The target is an acyl carrier protein from Saccharopolyspora, possibly a single domain of it.

Target sequence: MTEAIPREIDARLAEFVRSQWRDDSTLVEVGIDSLTAVRIVVGLLPDDDAEIDAARLGGIRTVGQFRQWLRDLLSEQAGVAR

Starting nanobody (both chains are numbered sequentially): QVQLQESGGGLVQPGGSLRLSCAASGSSGYLISMGWYRQTPGNQRELVATISIVGRIKYADSLKGRFTISRENAENTVYLQMNSLKPEDTAIYYCKYKALYIGSPSQTYWGQGTQVTVSS

Backbone model:
Amino acid sequence: MTEAIPREIDARLAEFVRSQWRDDSTLVEVGIDSLTAVRIVVGLLPDDDAEIDAARLGGIRTVGQFRQWLRDLLSEQAGVAR
Amino acid sequence: QVQLQESGGGLVQPGGSLRLSCAASGSSGYLISMGWYRQTPGNQRELVATISIVGRIKYADSLKGRFTISRENAENTVYLQMNSLKPEDTAIYYCKYKALYIGSPSQTYWGQGTQVTVSS
Repeated sequence: MTEAIPREIDARLAEFVRSQWRDDSTLVEVGIDSLTAVRIVVGLLPDDDAEIDAARLGGIRTVGQFRQWLRDLLSEQAGVAR
Repeated sequence: QVQLQESGGGLVQPGGSLRLSCAASGSSGYLISMGWYRQTPGNQRELVATISIVGRIKYADSLKGRFTISRENAENTVYLQMNSLKPEDTAIYYCKYKALYIGSPSQTYWGQGTQVTVSS
């Protein structure tokens, strides 16, 4: 079965980013600023009380890095090993 | 640091209504969610309602339909409309503010609480 987490992440990104992107596209290039990134994260999390460790977020530059961070967060919330 | 100012608590008869409000001020991370929890002596705080920065709302199952959470405009203010109040709703109601700070774990802030008493 195809994993739902990557599909849901891409669907959420498509709501904010109207252009085609690649994993090496920068967040700046696609128009994802800090507030937009936070809104994407919060929209994906099933529980508003979930702990969000944004230590890595400050160092993220590309869509690919952002997608991986989101996957890690959502996998932690689901209690599923990667 | 976020400071939370709660208001709207008090004494009300069974079947009555109250509207709680919570205004947030202070230094900012990015708002994740605001909400209300309540606590009786000797028990843990329990969820009443939350509303996220994207507008997603969650209620405790037992309270669904009687309470409505909302957030005003460019908001650092959240409201809880409490209808059809019952004696078992008597508790201290705490405002909760959850913020994300880039480069660190998220932080949770609590208000001092406002007493709601439902008694004839």

All structures and binding effects here are inferred by computation, not observed in experiments.

## Step 1: Gly103

The first mutation puts leucine in place of Gly103, a binder CDR3 residue whose backbone hydrogen-bonds to that of target Ala54. Predicted affinity is lower, so the starting design remains the current lead. Leucine only grazes Ala54 and Ala55, and binder residues 103 and 104 both lose their backbone bonds to Ala54. The added bulk probably holds the loop away.

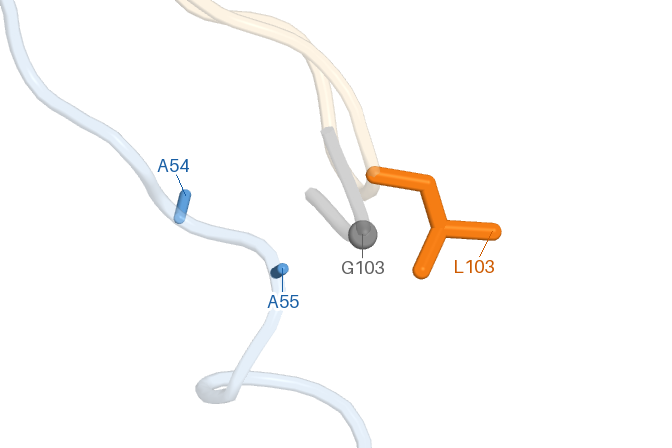
Leucine in place of Gly103 near Ala54 and Ala55, with the old side chain gray, the new one orange and target residues blue. These views use one predicted model apiece and draw its polar contacts as dashes; the text counts only contacts that most of the models share.

## Step 2: Ile32 and Gly103

The binder gets leucine in place of Ile32, which rests against target Val42 and Ile52 from CDR1, and isoleucine in place of Gly103, the partner of Ala54. This is a far poorer predicted binder. No reliable complex emerges, leaving no contacts to show which mutation is responsible.

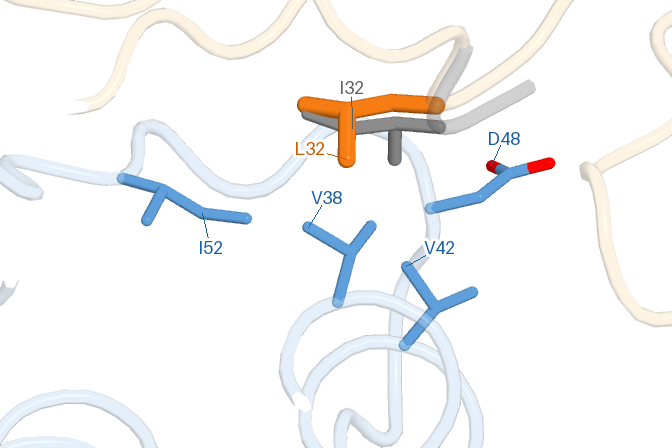
Leucine in place of Ile32, with target Val38, Val42, Asp48 and Ile52.

## Step 3: Tyr30

Phenylalanine goes in place of Tyr30, a CDR1 residue lying against Ser34, Leu35 and Val38 on a target helix. Predicted affinity is essentially unchanged, and tyrosine stays. Phenylalanine touches the same residues, suggesting that the hydroxyl adds little.

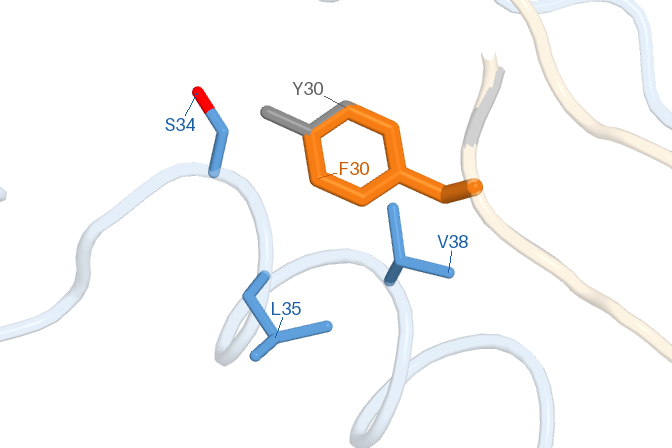
Phenylalanine in place of Tyr30, with target Ser34, Leu35 and Val38.

## Step 4: Lys98

Next is arginine in place of Lys98, which hydrogen-bonds from CDR3 to the backbone of target Asp49 and Ala50. Predicted affinity is higher, and this becomes the current lead. Arginine bonds to the backbone of Asp48 and Ala50 while lying against Asp49. Its broad guanidinium group may span this acidic loop better while keeping the positive charge.

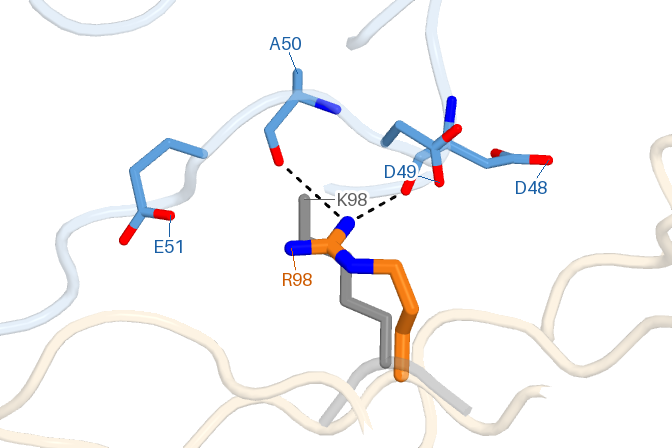
Arginine in place of Lys98, with target Asp48, Asp49, Ala50 and Glu51.

## Step 5: Ile53

In CDR2, phenylalanine goes in place of Ile53, which touches target Arg39 and Val42 and makes a backbone hydrogen bond to Arg39. The mutation is expected to hurt. The ring meets Leu35 and Arg39, but the bond and this residue's Val42 contact disappear. It may be too large to sit close to the helix.

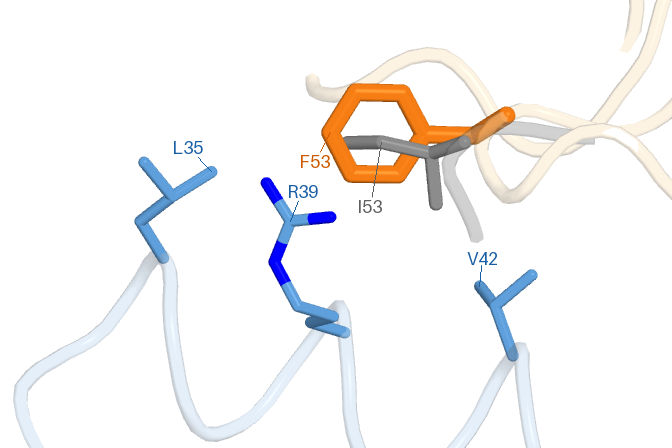
Phenylalanine in place of Ile53, with target Leu35, Arg39 and Val42.

## Step 6: Gly103 and Ser106

This step pairs proline in place of Gly103, bonded to target Ala54, with threonine in place of Ser106, a CDR3 residue hydrogen-bonded to target Glu51 and the Ile52 backbone. Predicted affinity holds about level, and neither is kept. Threonine loses serine's bonds, while proline lies against Ala55 and makes a backbone bond to it. Gains and losses may cancel.

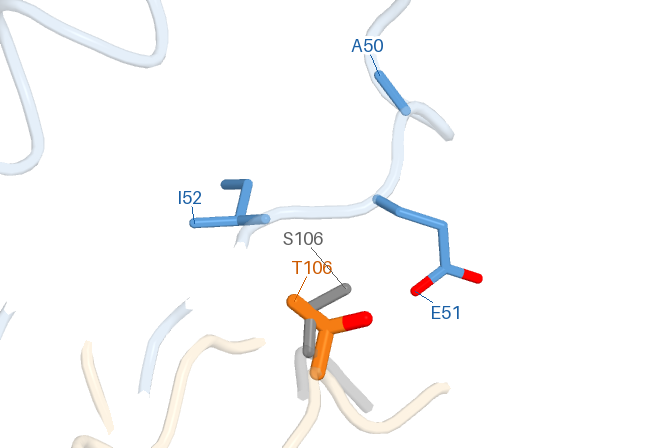
Threonine in place of Ser106, with target Ala50, Glu51 and Ile52.

## Step 7: Leu100

Phenylalanine is tried in place of Leu100, which contacts target Ile52 and Ala54 from CDR3. The result is a comparable predicted binder, so leucine stays. The ring additionally reaches target Val38, Val41, Leu57 and Trp69. This hydrophobic patch appears to have room, but the contacts don't explain why filling it brings no gain.

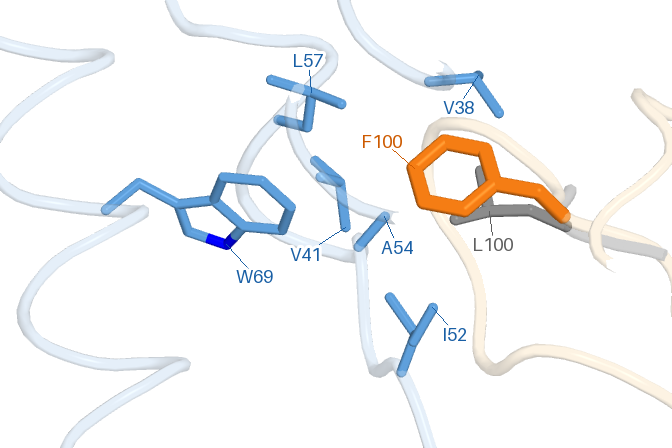
Phenylalanine in place of Leu100, with target Val38, Val41, Ile52, Ala54, Leu57 and Trp69.

## Step 8: Arg98

Here phenylalanine stands in place of Arg98, which bonds to the backbone of target Asp48 and Ala50. Predicted affinity is lower. The ring lies along Asp48, Asp49 and Ala50 without hydrogen-bonding, so this loop probably needs donors and positive charge more than mere coverage.

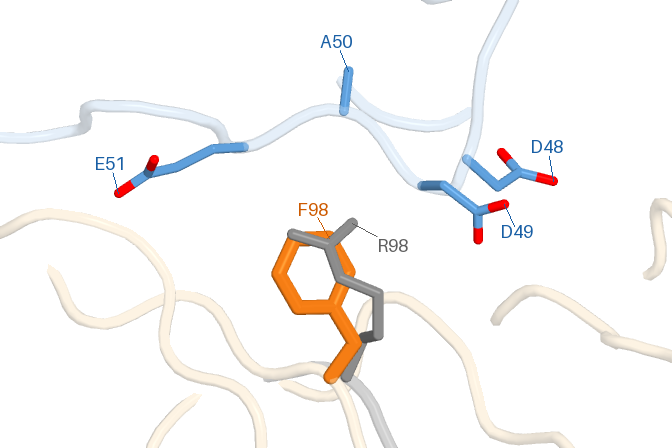
Phenylalanine in place of Arg98, with target Asp48, Asp49, Ala50 and Glu51.

## Step 9: Arg98 and Ser106

Lysine returns in place of Arg98, on the target's acidic loop, alongside threonine in place of Ser106, which bonds to target Glu51 and Ile52. The pair is expected to hurt. Lysine still bonds to the loop backbone, whereas threonine touches Ile52 without bonding. Step 4 suggests that giving up arginine could account for the drop, so threonine's share is unclear.

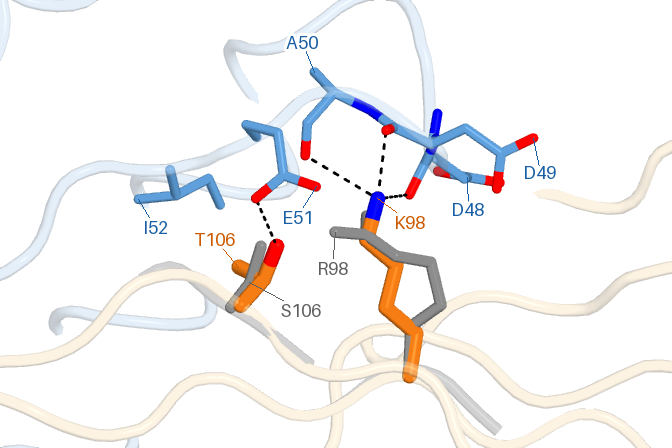
Lysine in place of Arg98 and threonine in place of Ser106, with target Asp48 through Ile52.

## Step 10: Leu31 and Ser106

The mutations are tryptophan in place of Leu31, a CDR1 residue just brushing target Val38, and histidine in place of Ser106, the partner of target Glu51 and Ile52. Together they make a poorer predicted binder. Tryptophan stays peripheral, and histidine touches Glu51 without serine's bonds. Those lost bonds are a plausible cause, though neither mutation is tested alone.

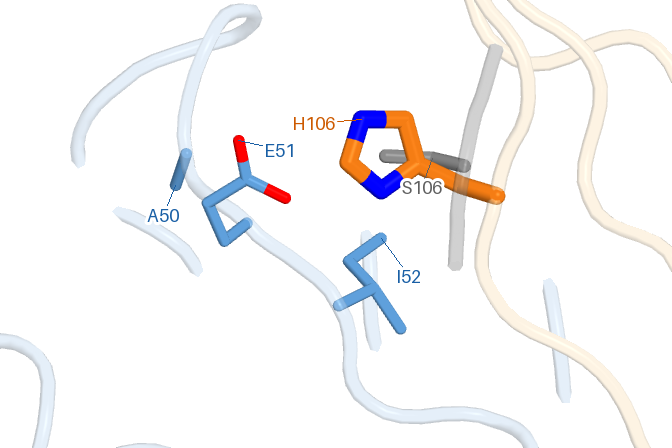
Histidine in place of Ser106, with target Ala50, Glu51 and Ile52.

## Step 11: Val54 and Arg98

Tryptophan goes in place of the binder's Val54, which meets target Arg39 and Gly43 from CDR2, and tyrosine in place of Arg98, on the acidic loop. Predicted affinity is much lower, and the model finds no convincing arrangement. Crowding at the helix and loss of positive charge could each contribute.

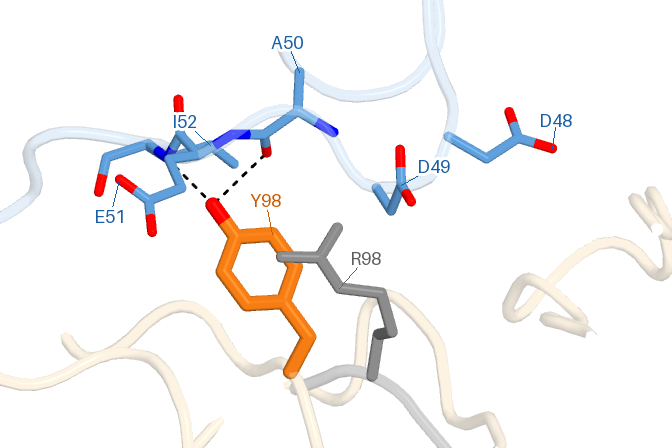
Tyrosine in place of Arg98, with target Asp48 through Ile52.

## Step 12: Ser52 and Ile53

CDR2 receives asparagine in place of Ser52, which hardly reaches target Val42 and Asp48, and threonine in place of Ile53, which sits against target Arg39 and Val42. This better predicted binder becomes the current lead. Asparagine contacts Val42 and hydrogen-bonds to Asp48, threonine still touches Arg39 and Val42, and binder Arg56 gains a bond to the target's Gly43 backbone. Asparagine's longer reach may help, but the credit belongs to the pair.

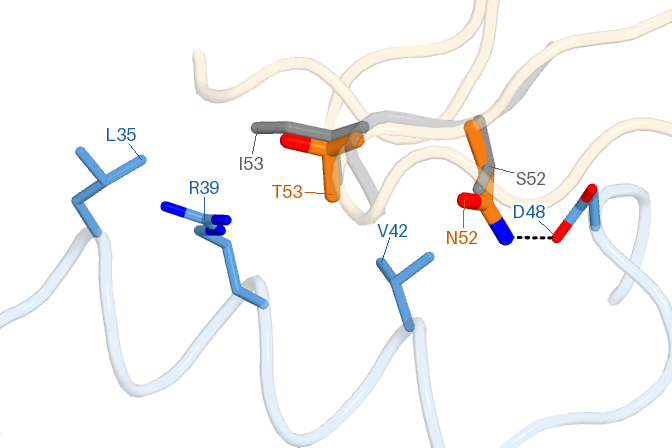
Asparagine in place of Ser52 and threonine in place of Ile53, with target Leu35, Arg39, Val42 and Asp48.

## Step 13: Pro105

Glycine goes in place of Pro105, a CDR3 residue only skimming target Glu51, Ile52 and Asp53. Predicted affinity is much higher, making this the current lead. Glycine itself makes little contact, but binder Leu100 now reaches target Val38, and binder Ile102 reaches Ser34 and Val38. Removing proline's rigid ring probably lets the loop settle against the helix, outweighing lost bonds to target Gly43 and Glu51.

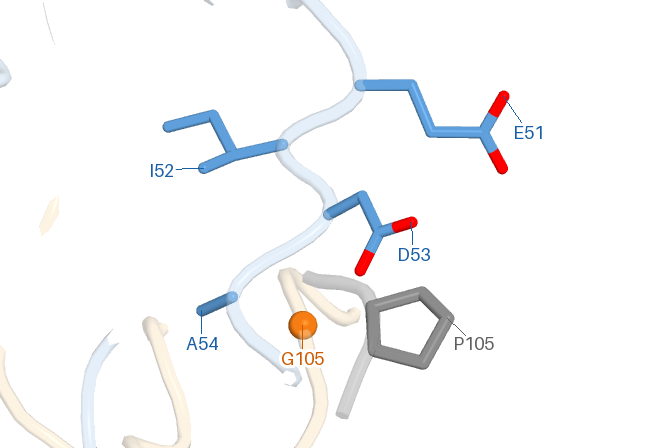
Glycine in place of Pro105, with target Glu51, Ile52, Asp53 and Ala54.

## Step 14: Thr53 and Arg98

Isoleucine returns in place of Thr53, beside target Arg39 and Val42, with valine in place of Arg98, bonded to target Asp48 and Ala50. The combination is expected to hurt. Isoleucine reproduces threonine's contacts, while valine has no lasting contact with the target. That points toward the lost arginine without proving it.

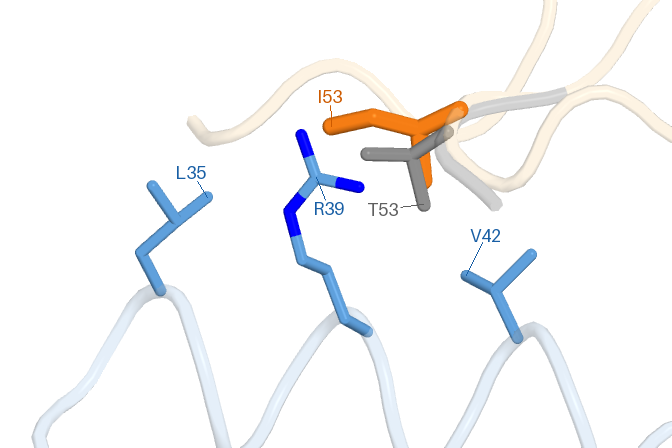
Isoleucine in place of Thr53, with target Leu35, Arg39 and Val42.

## Step 15: Leu100

Glutamate is placed in the binder in place of Leu100, which now touches target Val38, Ile52 and Ala54. This gives a far poorer predicted binder. Glutamate keeps those neighbors, but binder Ser104 loses its backbone bonds to Ala54 and Ala55, and binder Tyr37 its bond to Asp49. Burying a negative charge in a hydrophobic patch of an acidic target is the likely cost.

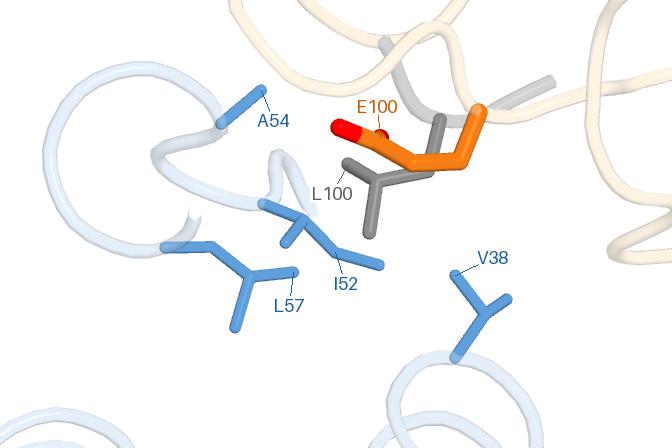
Glutamate in place of Leu100, with target Val38, Ile52, Ala54 and Leu57.

## Step 16: Gly103

Isoleucine in place of Gly103, still bonded to target Ala54, is now tried alone. Predicted affinity is lower. The backbone bond disappears, and binder Ile102 loses contact with target Ser34 and Val38. As with leucine, a bulky side chain seems to displace the loop.

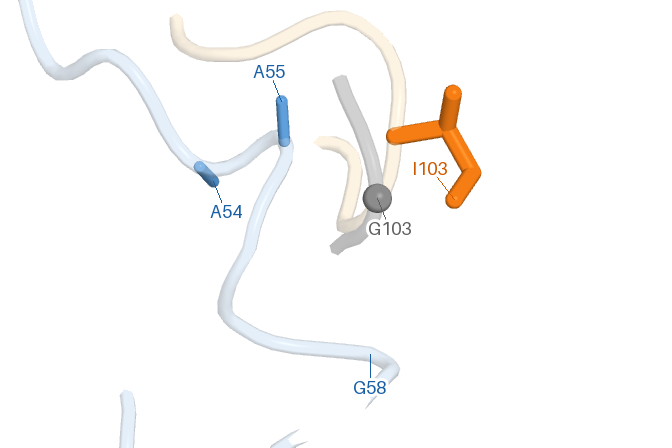
Isoleucine in place of Gly103, with target Ala54, Ala55 and Gly58.

## The overall best design

The step 13 design carries Asn52, Thr53, Arg98 and Gly105. Its interface is confidently modelled, and its predicted affinity is much higher than at the start.

Final sequence: QVQLQESGGGLVQPGGSLRLSCAASGSSGYLISMGWYRQTPGNQRELVATINTVGRIKYADSLKGRFTISRENAENTVYLQMNSLKPEDTAIYYCKYRALYIGSGSQTYWGQGTQVTVSS

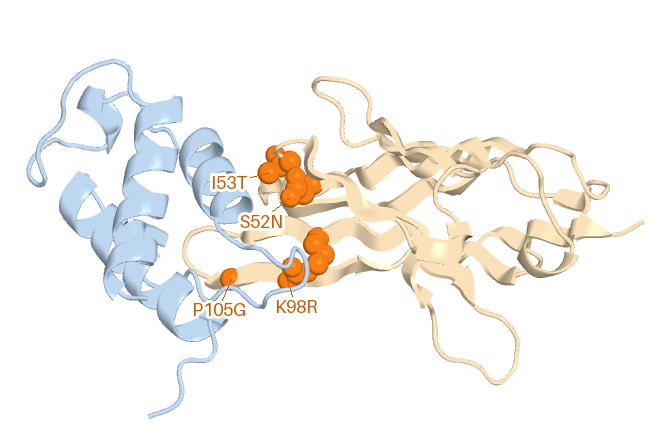
The final complex, with the target pale blue, the binder pale orange and the changed side chains as orange spheres.

## What this target wants

The predictions favor positive charge and hydrogen-bond donors at the target's acidic loop around Asp48 and Asp49. Binder Arg98 is the best-tested example, supported by salt bridges from Arg56 and Lys96 and hydrogen bonds from Tyr37 and Asn52.

The target surface formed by Leu35, Val38, Val42, Ile52 and Leu57 is met by hydrophobic binder residues at 30, 32, 100 and 102. Tyrosine or phenylalanine serves at 30, and leucine or phenylalanine at 100, while 53 suits a compact side chain.

The predictions also favor a CDR3 that can lie close to the target backbone from Ile52 to Ala55, with glycine at 103 and 105 and backbone bonds from Ser104 and Ser106. They disfavor glutamate at 100, proline at 105, leucine or isoleucine at 103, and phenylalanine at 53 or 98.